Designing a nanobody against a four helix bundle protein from Flavobacteriaceae

Target sequence: MPQIQRSAISIPANIAEGCAKYSQKDFVRFLQISLGSAYELESHIILCEDLNFISSDSAEPIIKNIQKLQQGIASLIKYNRTNH

Starting nanobody, numbered sequentially along the chain: QVQLQESGGGLVQAGGSLRLSCAASGRRFGSYDAGWFRQAPGKEREFVAAIDRIGISTNYADSVKGRFTISRDNAKNTVYLQMNSLKPEDTAVYYCAAFLWIGGEPILSYWGQGTQVTVSS

Modelled complex:
């Protein structure tokens, strides 16, 4: 199954005076890229655990922290999609 | 190690609905992206739907878009496939799968044994 490729978000030239440099759409795209990086990090840790390069005891706190980061990023994505 | 077991398949009339469940056991299922695949007799296994590990991103095969919905409940270690407006061409064995992706490649995958869905007219 091909993974959806994420591309760098380009911000269109901001025409409105006082508007933030980033649109809400661009911010969501940045968050999606960040979430993908956090997923990839978690995948590497789980692979290392499965290959016995690190113990489950060592992997557990790392995975928990990565999951907290993922959930935080996901909450920001959800908020920005529903509130435009 | 992840073990997957599908349920909810059966015989249904065209236009009907079924909900498949995929129960996971083993460690760290909430860290795996998940998906549904299907295989009709004499054909290759094909992608149906996928959901990321926290449930905010989904993808569907064009043939099922608008009719099927994938979801997951990580507290129950379960992935679902809601299948509406079923057609005879949806007849297949449906497989649940869990994946780890690195660099766009599925480095580890786990598969259930499948559940038969048969759609009659």

All structures and effects on binding described here are computed predictions, not measurements.

1. The first variant makes two swaps in the starting binder, D52S and G104L. D52, in CDR2, hydrogen-bonds to the target's Y39 and rests against it, while G104, in CDR3, only grazes the target's E40. Do the swaps leave binding intact? No, predicted binding is much worse. S52 hardly reaches Y39, L104 finds no lasting partner, and the binder's R53, I54 and I102 also lose contacts. Serine may be too short to replace aspartate here, though either swap could be responsible.

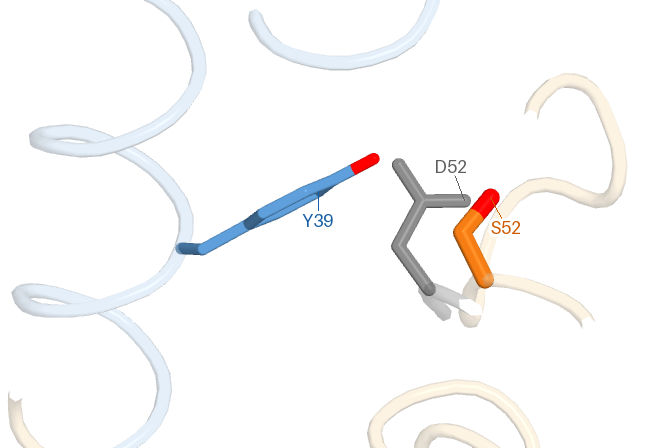
D52S beside the target's Y39, with the old side chain in gray, the new one in orange and target residues in blue. The close-ups each come from a single predicted structure, whose polar contacts are dashed; the text counts only contacts that most of the models share.

2. D52Y changes the same binder position alone, replacing the aspartate that bonds to the target's Y39 with an aromatic ring. Gain, loss or no change? A large predicted loss. The variant cannot be placed on the target with confidence, so its contacts are unknown. Tyrosine is probably too bulky for a spot that suits a compact hydrogen-bond acceptor.

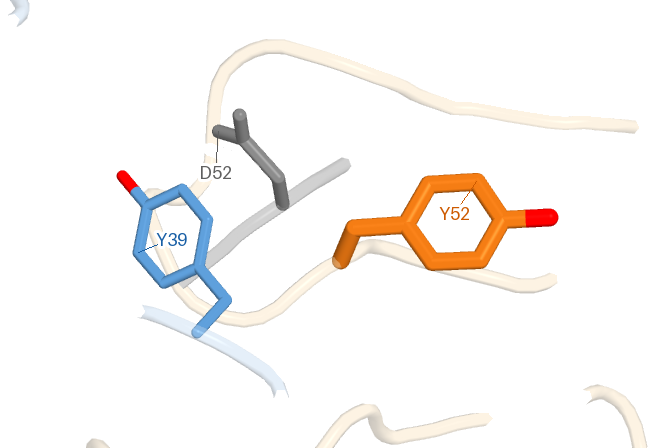
D52Y with the target's Y39.

3. R27P and R28E change neighbors in the binder's CDR1. Both arginines form salt bridges with the target's E49 and E60, and R28 also lies against I46, E49 and I63. Should we worry about binding? Yes, it is predicted to fall sharply, and no reliable bound arrangement emerges. The likely reason is that the pair turns a positive loop segment negative beside an acidic patch, although proline may also distort the backbone.

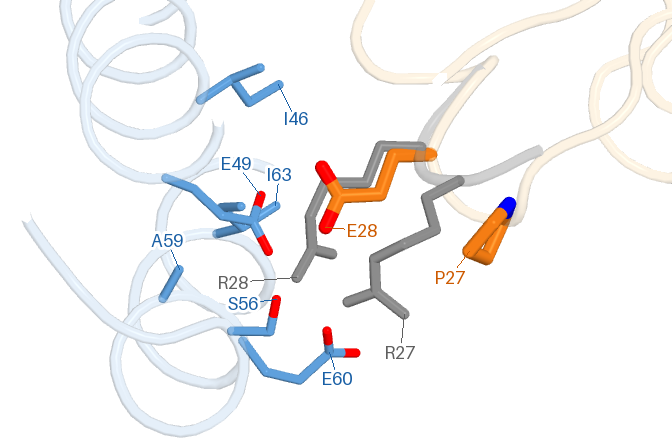
R28E and R27P, overlaid on the earlier design's bound position, with the target's I46, E49, E60 and I63.

4. R28N replaces the binder arginine that bridges to the target's E49 and E60, and I54F replaces a CDR2 isoleucine nestled against the target's L35 and Y39. Is binding increased, decreased or unchanged? Decreased, the prediction says. N28 keeps I46 and hydrogen-bonds to E49 but forms no salt bridges, and F54 keeps only Y39. The binder shifts, losing the bond between its D52 and Y39. Both the missing charge and the larger ring could contribute.

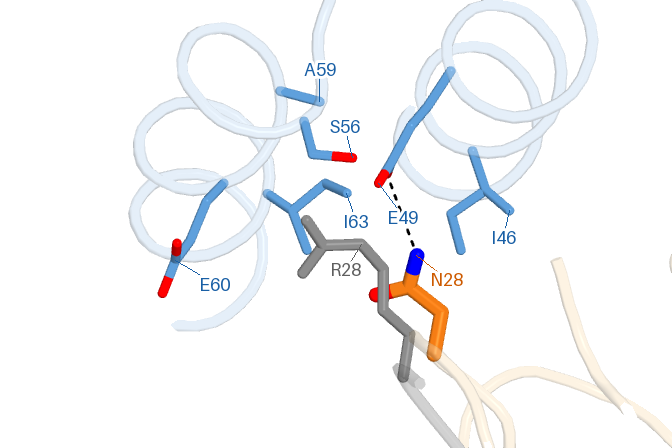
R28N with the target's I46, E49, E60 and I63.

5. I54W alone puts tryptophan where the binder's isoleucine meets the target's L35 and Y39. Does binding survive intact? No, it is predicted to suffer badly, and the binder has no trustworthy placement. A hydrophobic contact does not always welcome a larger hydrophobe, and the rigid double ring probably does not fit here.

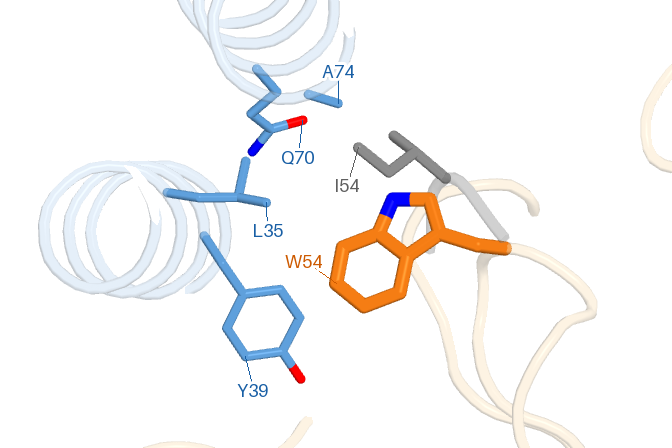
I54W with the target's L35, Y39, Q70 and A74.

6. I54K puts a positive charge at that same contact with the target's L35 and Y39, and G104N replaces the binder glycine that skims the target's E40. Is this a gain, a loss or neither? A large computed loss. K54 retains only Y39, and N104 holds nothing steadily. A few contacts appear elsewhere, but the binder's S31 and D52 lose hydrogen bonds to the target's Q67 and Y39. Lysine may lack an acidic partner here, or the loop may need glycine's flexibility at 104.

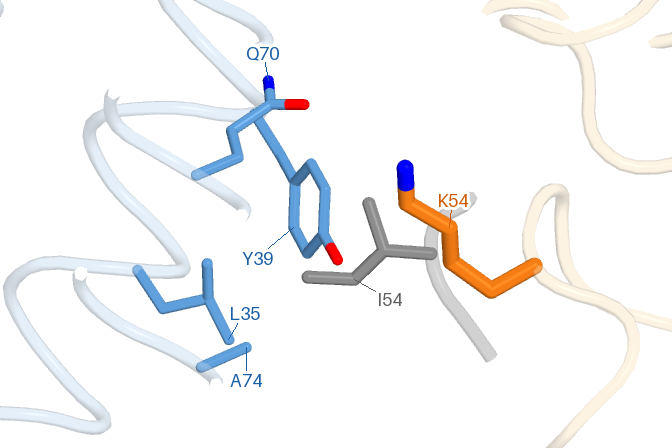
I54K with the target's L35, Y39, Q70 and A74.

7. I54Q exchanges the binder isoleucine lying against the target's L35 and Y39 for a neutral, polar side chain. Is there reason to fear for binding? No, it is predicted to improve. Q54 gives up L35 but stays against Y39, adds a backbone hydrogen bond with it, contacts the target's Q70 and Q71, and hydrogen-bonds to Q70. The binder's I56 and I102 also reach the target's K78 and L47, respectively. A slender amide seems well matched to this partly polar site. This variant becomes the working design.

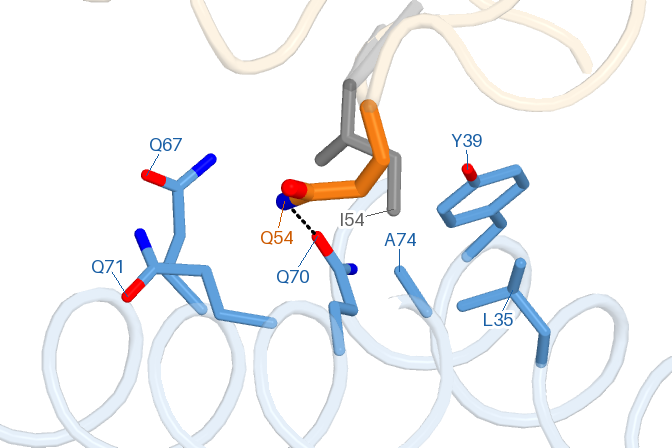
I54Q with the target's L35, Y39, Q70 and Q71.

8. I107R and L108R place two arginines in the working design's CDR3. I107 rests on the target's L47, while L108 only brushes the target's D50. Does binding rise, fall or hold steady? It is predicted to rise. R107 has no persistent contact, but R108 forms a salt bridge with D50. That charge pairing probably outweighs the lost hydrophobic contact, though the swaps are not separated here. Both join I54Q in the working design.

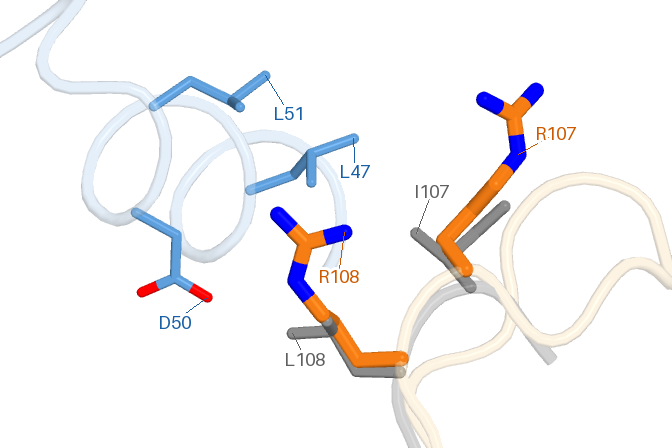
L108R and I107R with the target's L47, D50 and L51.

9. D52Q replaces the binder aspartate bonded to the target's Y39, and L100A shortens a CDR3 leucine that sits against the target's S43 and I46. Is binding preserved? No, the prediction is weaker. Q52 still touches Y39 but without the hydrogen bond, A100 scarcely reaches S43, and the binder's R28 leaves I46. Either the lost bond or the gap left by leucine could explain the decline.

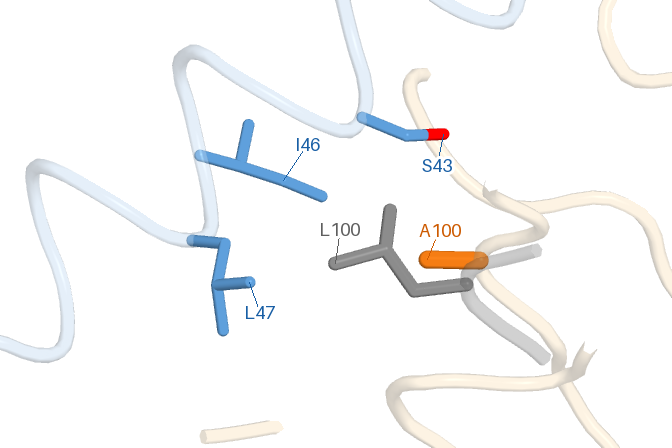
L100A with the target's S43, I46 and L47.

10. Y110R puts another arginine in the binder's CDR3, in place of a tyrosine that only just touches the target's D50. Gain, loss or no change? A predicted loss. R110 makes no stable contact with the target, so being near an acid does not guarantee a salt bridge. The contacts do not account for the drop, though tyrosine may help support the loop.

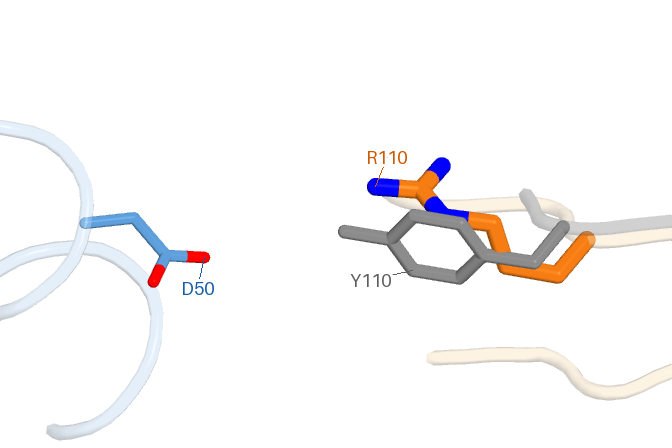
Y110R with the target's D50.

11. R53M and W101L change CDR2 and CDR3 together. The binder's R53 lies against the target's Y39, hydrogen-bonds to its backbone and to S43, and forms a salt bridge with E42. W101 makes a backbone hydrogen bond with S43. Should we be concerned? Yes, binding is expected to be far weaker. L101 preserves the backbone bond, but M53 keeps only the nonpolar contact with Y39. The loss of arginine's polar network is the likelier cause, although tryptophan may matter too.

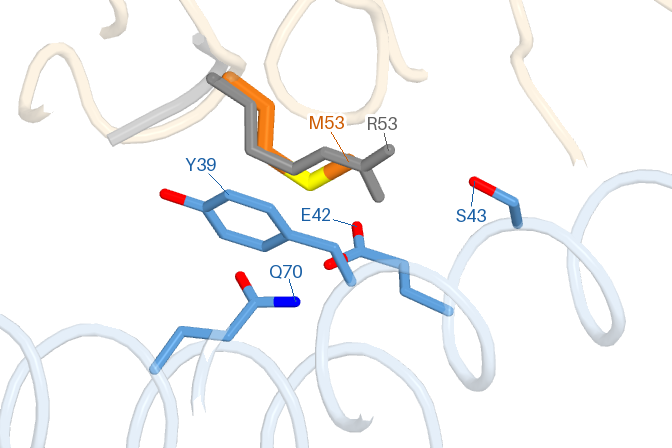
R53M with the target's Y39, E42, S43 and Q70.

12. G30L and S31D alter the binder's CDR1. G30 grazes the target's Q67, while S31 hydrogen-bonds to the target's E42 and Q67 and leans on E42 and I46. Would you call binding increased, decreased or unchanged? Greatly decreased, as modelled. L30 adds no real contact. D31 keeps the bond to Q67 but brings its negative charge close to E42. Repulsion between the two acids is a plausible cause, though leucine may share the blame.

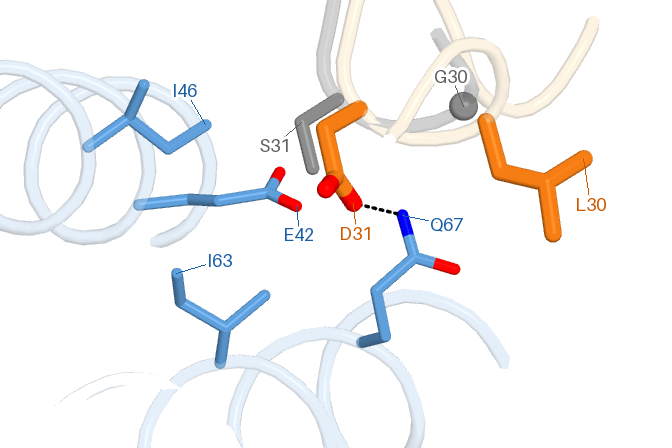
S31D and G30L with the target's E42, I46, I63 and Q67.

13. G30A adds just a methyl group to the binder glycine at the edge of the target's Q67. Does it leave binding intact? Yes, predicted binding is essentially untouched. A30 makes the same faint contact, while the binder's R27 trades its salt bridge with the target's E60 for a hydrogen bond to S56. Position 30 apparently does not require glycine. With no clear benefit, the swap is not kept.

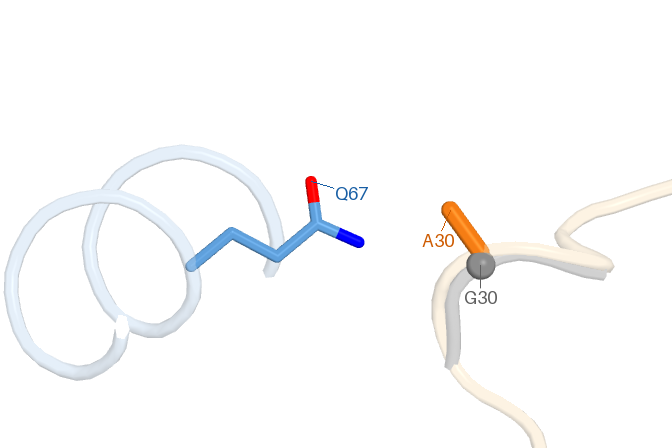
G30A with the target's Q67.

14. D52F and Q54A replace two polar residues in the binder's CDR2. D52 hydrogen-bonds to the target's Y39, and Q54 engages the target's Y39, Q70 and Q71. Is the result a gain, a loss or no change? A large predicted loss. F52 lies against Y39 with no hydrogen bond, A54 hardly reaches it, and the binder's I56 loses the target's K78. Nonpolar contact alone seems a poor substitute for the bonds these positions supply.

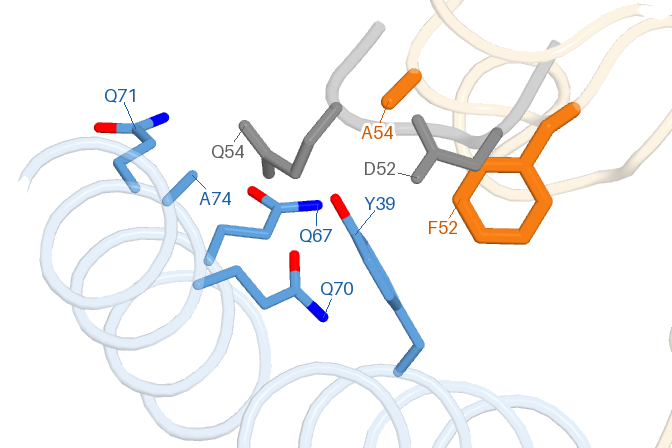
Q54A and D52F with the target's Y39, Q70 and Q71.

15. R53N and W101N both introduce asparagine. The binder's R53 ties together the target's Y39, E42 and S43, and W101 has a backbone bond with S43. Might this damage binding? Yes, severely, according to the prediction. N53 has no lasting contact, N101 only skims S43, and the binder's S31 and D52 lose hydrogen bonds. Asparagine lacks arginine's reach and charge, which may matter at 53, but the swap at 101 could also unsettle CDR3.

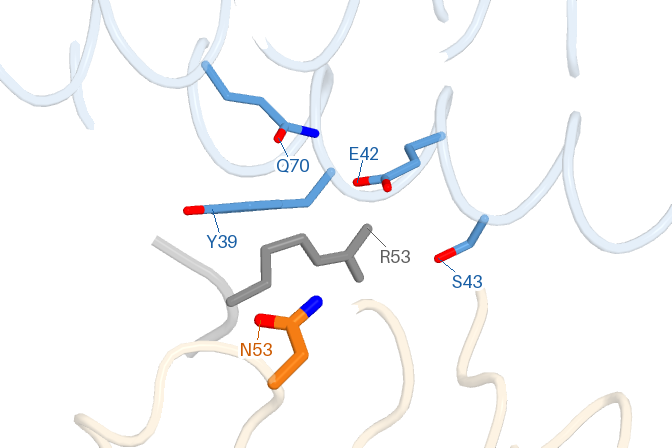
R53N with the target's Y39, E42, S43 and Q70.

16. R53N now comes with Q54M. The binder's R53 bonds to the target's Y39, E42 and S43, and Q54 bonds to Y39 and Q70. Is binding stronger, weaker or the same? Much weaker, by the computation. N53 touches Y39 and hydrogen-bonds to Q70, but loses E42 and S43. M54 lies against the target's Q70 and Q71 without bonding to them. W101 is retained this time, so the result points to the value of CDR2's polar bonds, without isolating either swap.

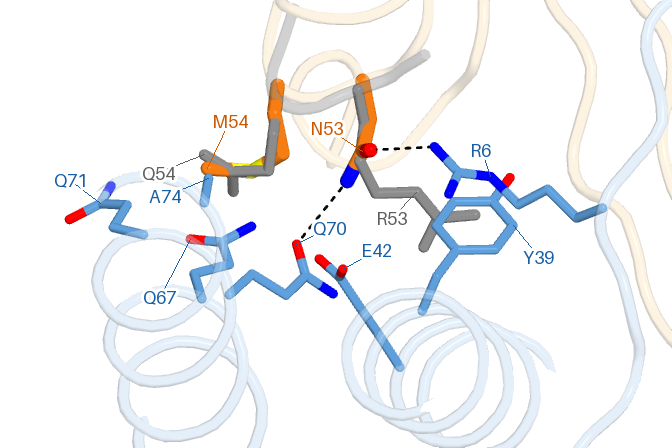
Q54M and R53N with the target's Y39, E42, Q70 and Q71.

17. G30K and S31G return to CDR1, where the binder's G30 brushes the target's Q67, and S31 bonds to the target's E42 and Q67 and rests on I46. Does binding come through intact? Yes, and it is predicted to improve. K30 and G31 touch this patch only lightly, while the binder's R27 gains a hydrogen bond to the target's S56, and R107 and R108 settle against L47. The local contacts do not explain the gain. Lysine may suit the acidic surroundings, or glycine may let the loop relax. Both swaps enter the working design.

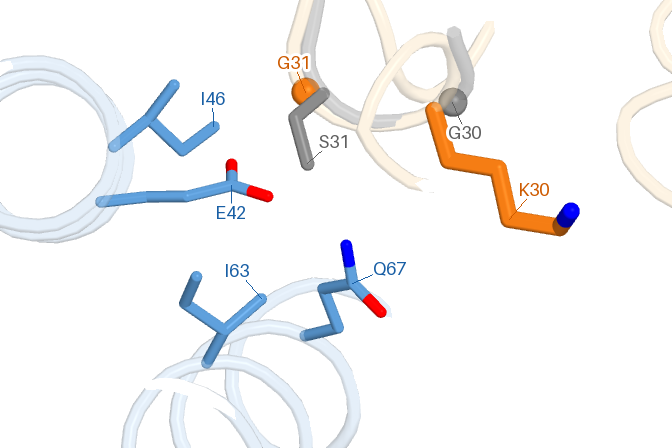
S31G and G30K with the target's E42, I46, I63 and Q67.

18. R108L restores the binder's original leucine in place of the arginine that rests on the target's L47 and forms a salt bridge with D50. Gain, loss or no change? A large predicted loss. L108 touches both residues but cannot pair charges with D50. Over in CDR2, the binder's D52 and Q54 also lose their hydrogen bonds with the target's Y39. This single swap suggests that R108 helps seat the whole binder, and the arginine stays.

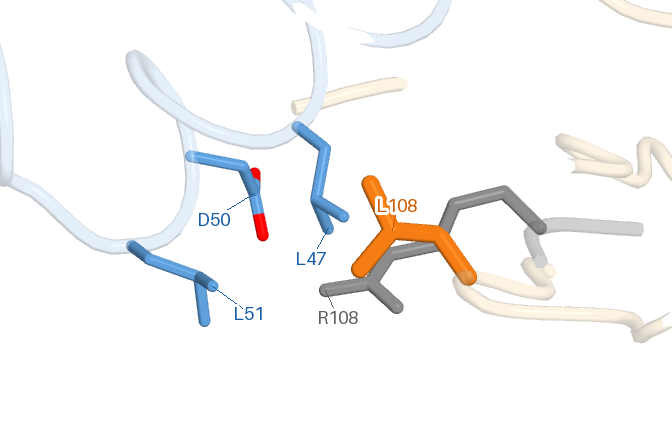
R108L with the target's L47, D50 and L51.

The best design overall is variant 17, which carries G30K, S31G, I54Q, I107R and L108R. It is predicted to bind far better than the starting nanobody, with a confidently modelled interface.

Final sequence: QVQLQESGGGLVQAGGSLRLSCAASGRRFKGYDAGWFRQAPGKEREFVAAIDRQGISTNYADSVKGRFTISRDNAKNTVYLQMNSLKPEDTAVYYCAAFLWIGGEPRRSYWGQGTQVTVSS

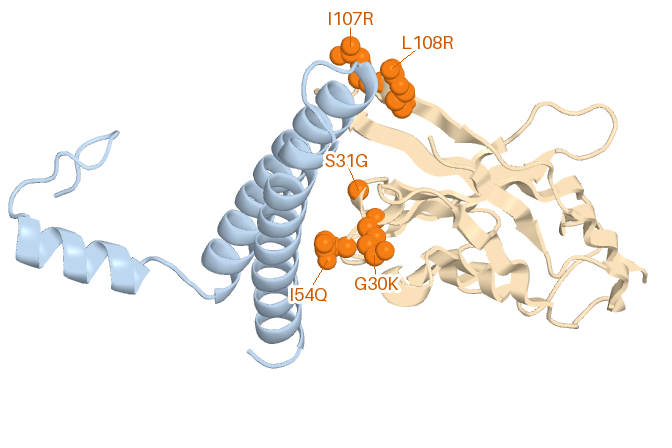
The final complex, with the target in pale blue, the binder in pale orange and side chains that differ from the start as orange spheres.

Against this target, the predictions favor well-placed positive charges facing its acidic residues. The binder's R27 and R28 meet the target's E49, R28 also reaches E60, R53 pairs with E42, and R108 pairs with D50. R108 has the clearest support, since the others are only changed alongside a second swap.

Around the target's Y39, the predictions favor polar side chains of the right size: a compact aspartate at binder position 52, a long arginine at 53, and a neutral glutamine at 54 that reaches the target's Q70. Hydrophobic contacts complete the modelled interface. The binder's I56 lies against the target's L35, A74, I77 and K78, while L100 and I102 cover the stretch from the target's S43 to L47. W101 and G103 add backbone hydrogen bonds with the target's S43 and E40.

The predictions disfavor large aromatic rings at binder positions 52 and 54, and arginine at 110, where it finds no partner. Variants that place an acid at 28 or 31, trim L100 or replace G104 also fare worse, though each carries another swap. Position 30 tolerates alanine, and lysine there is favored in combination with glycine at 31.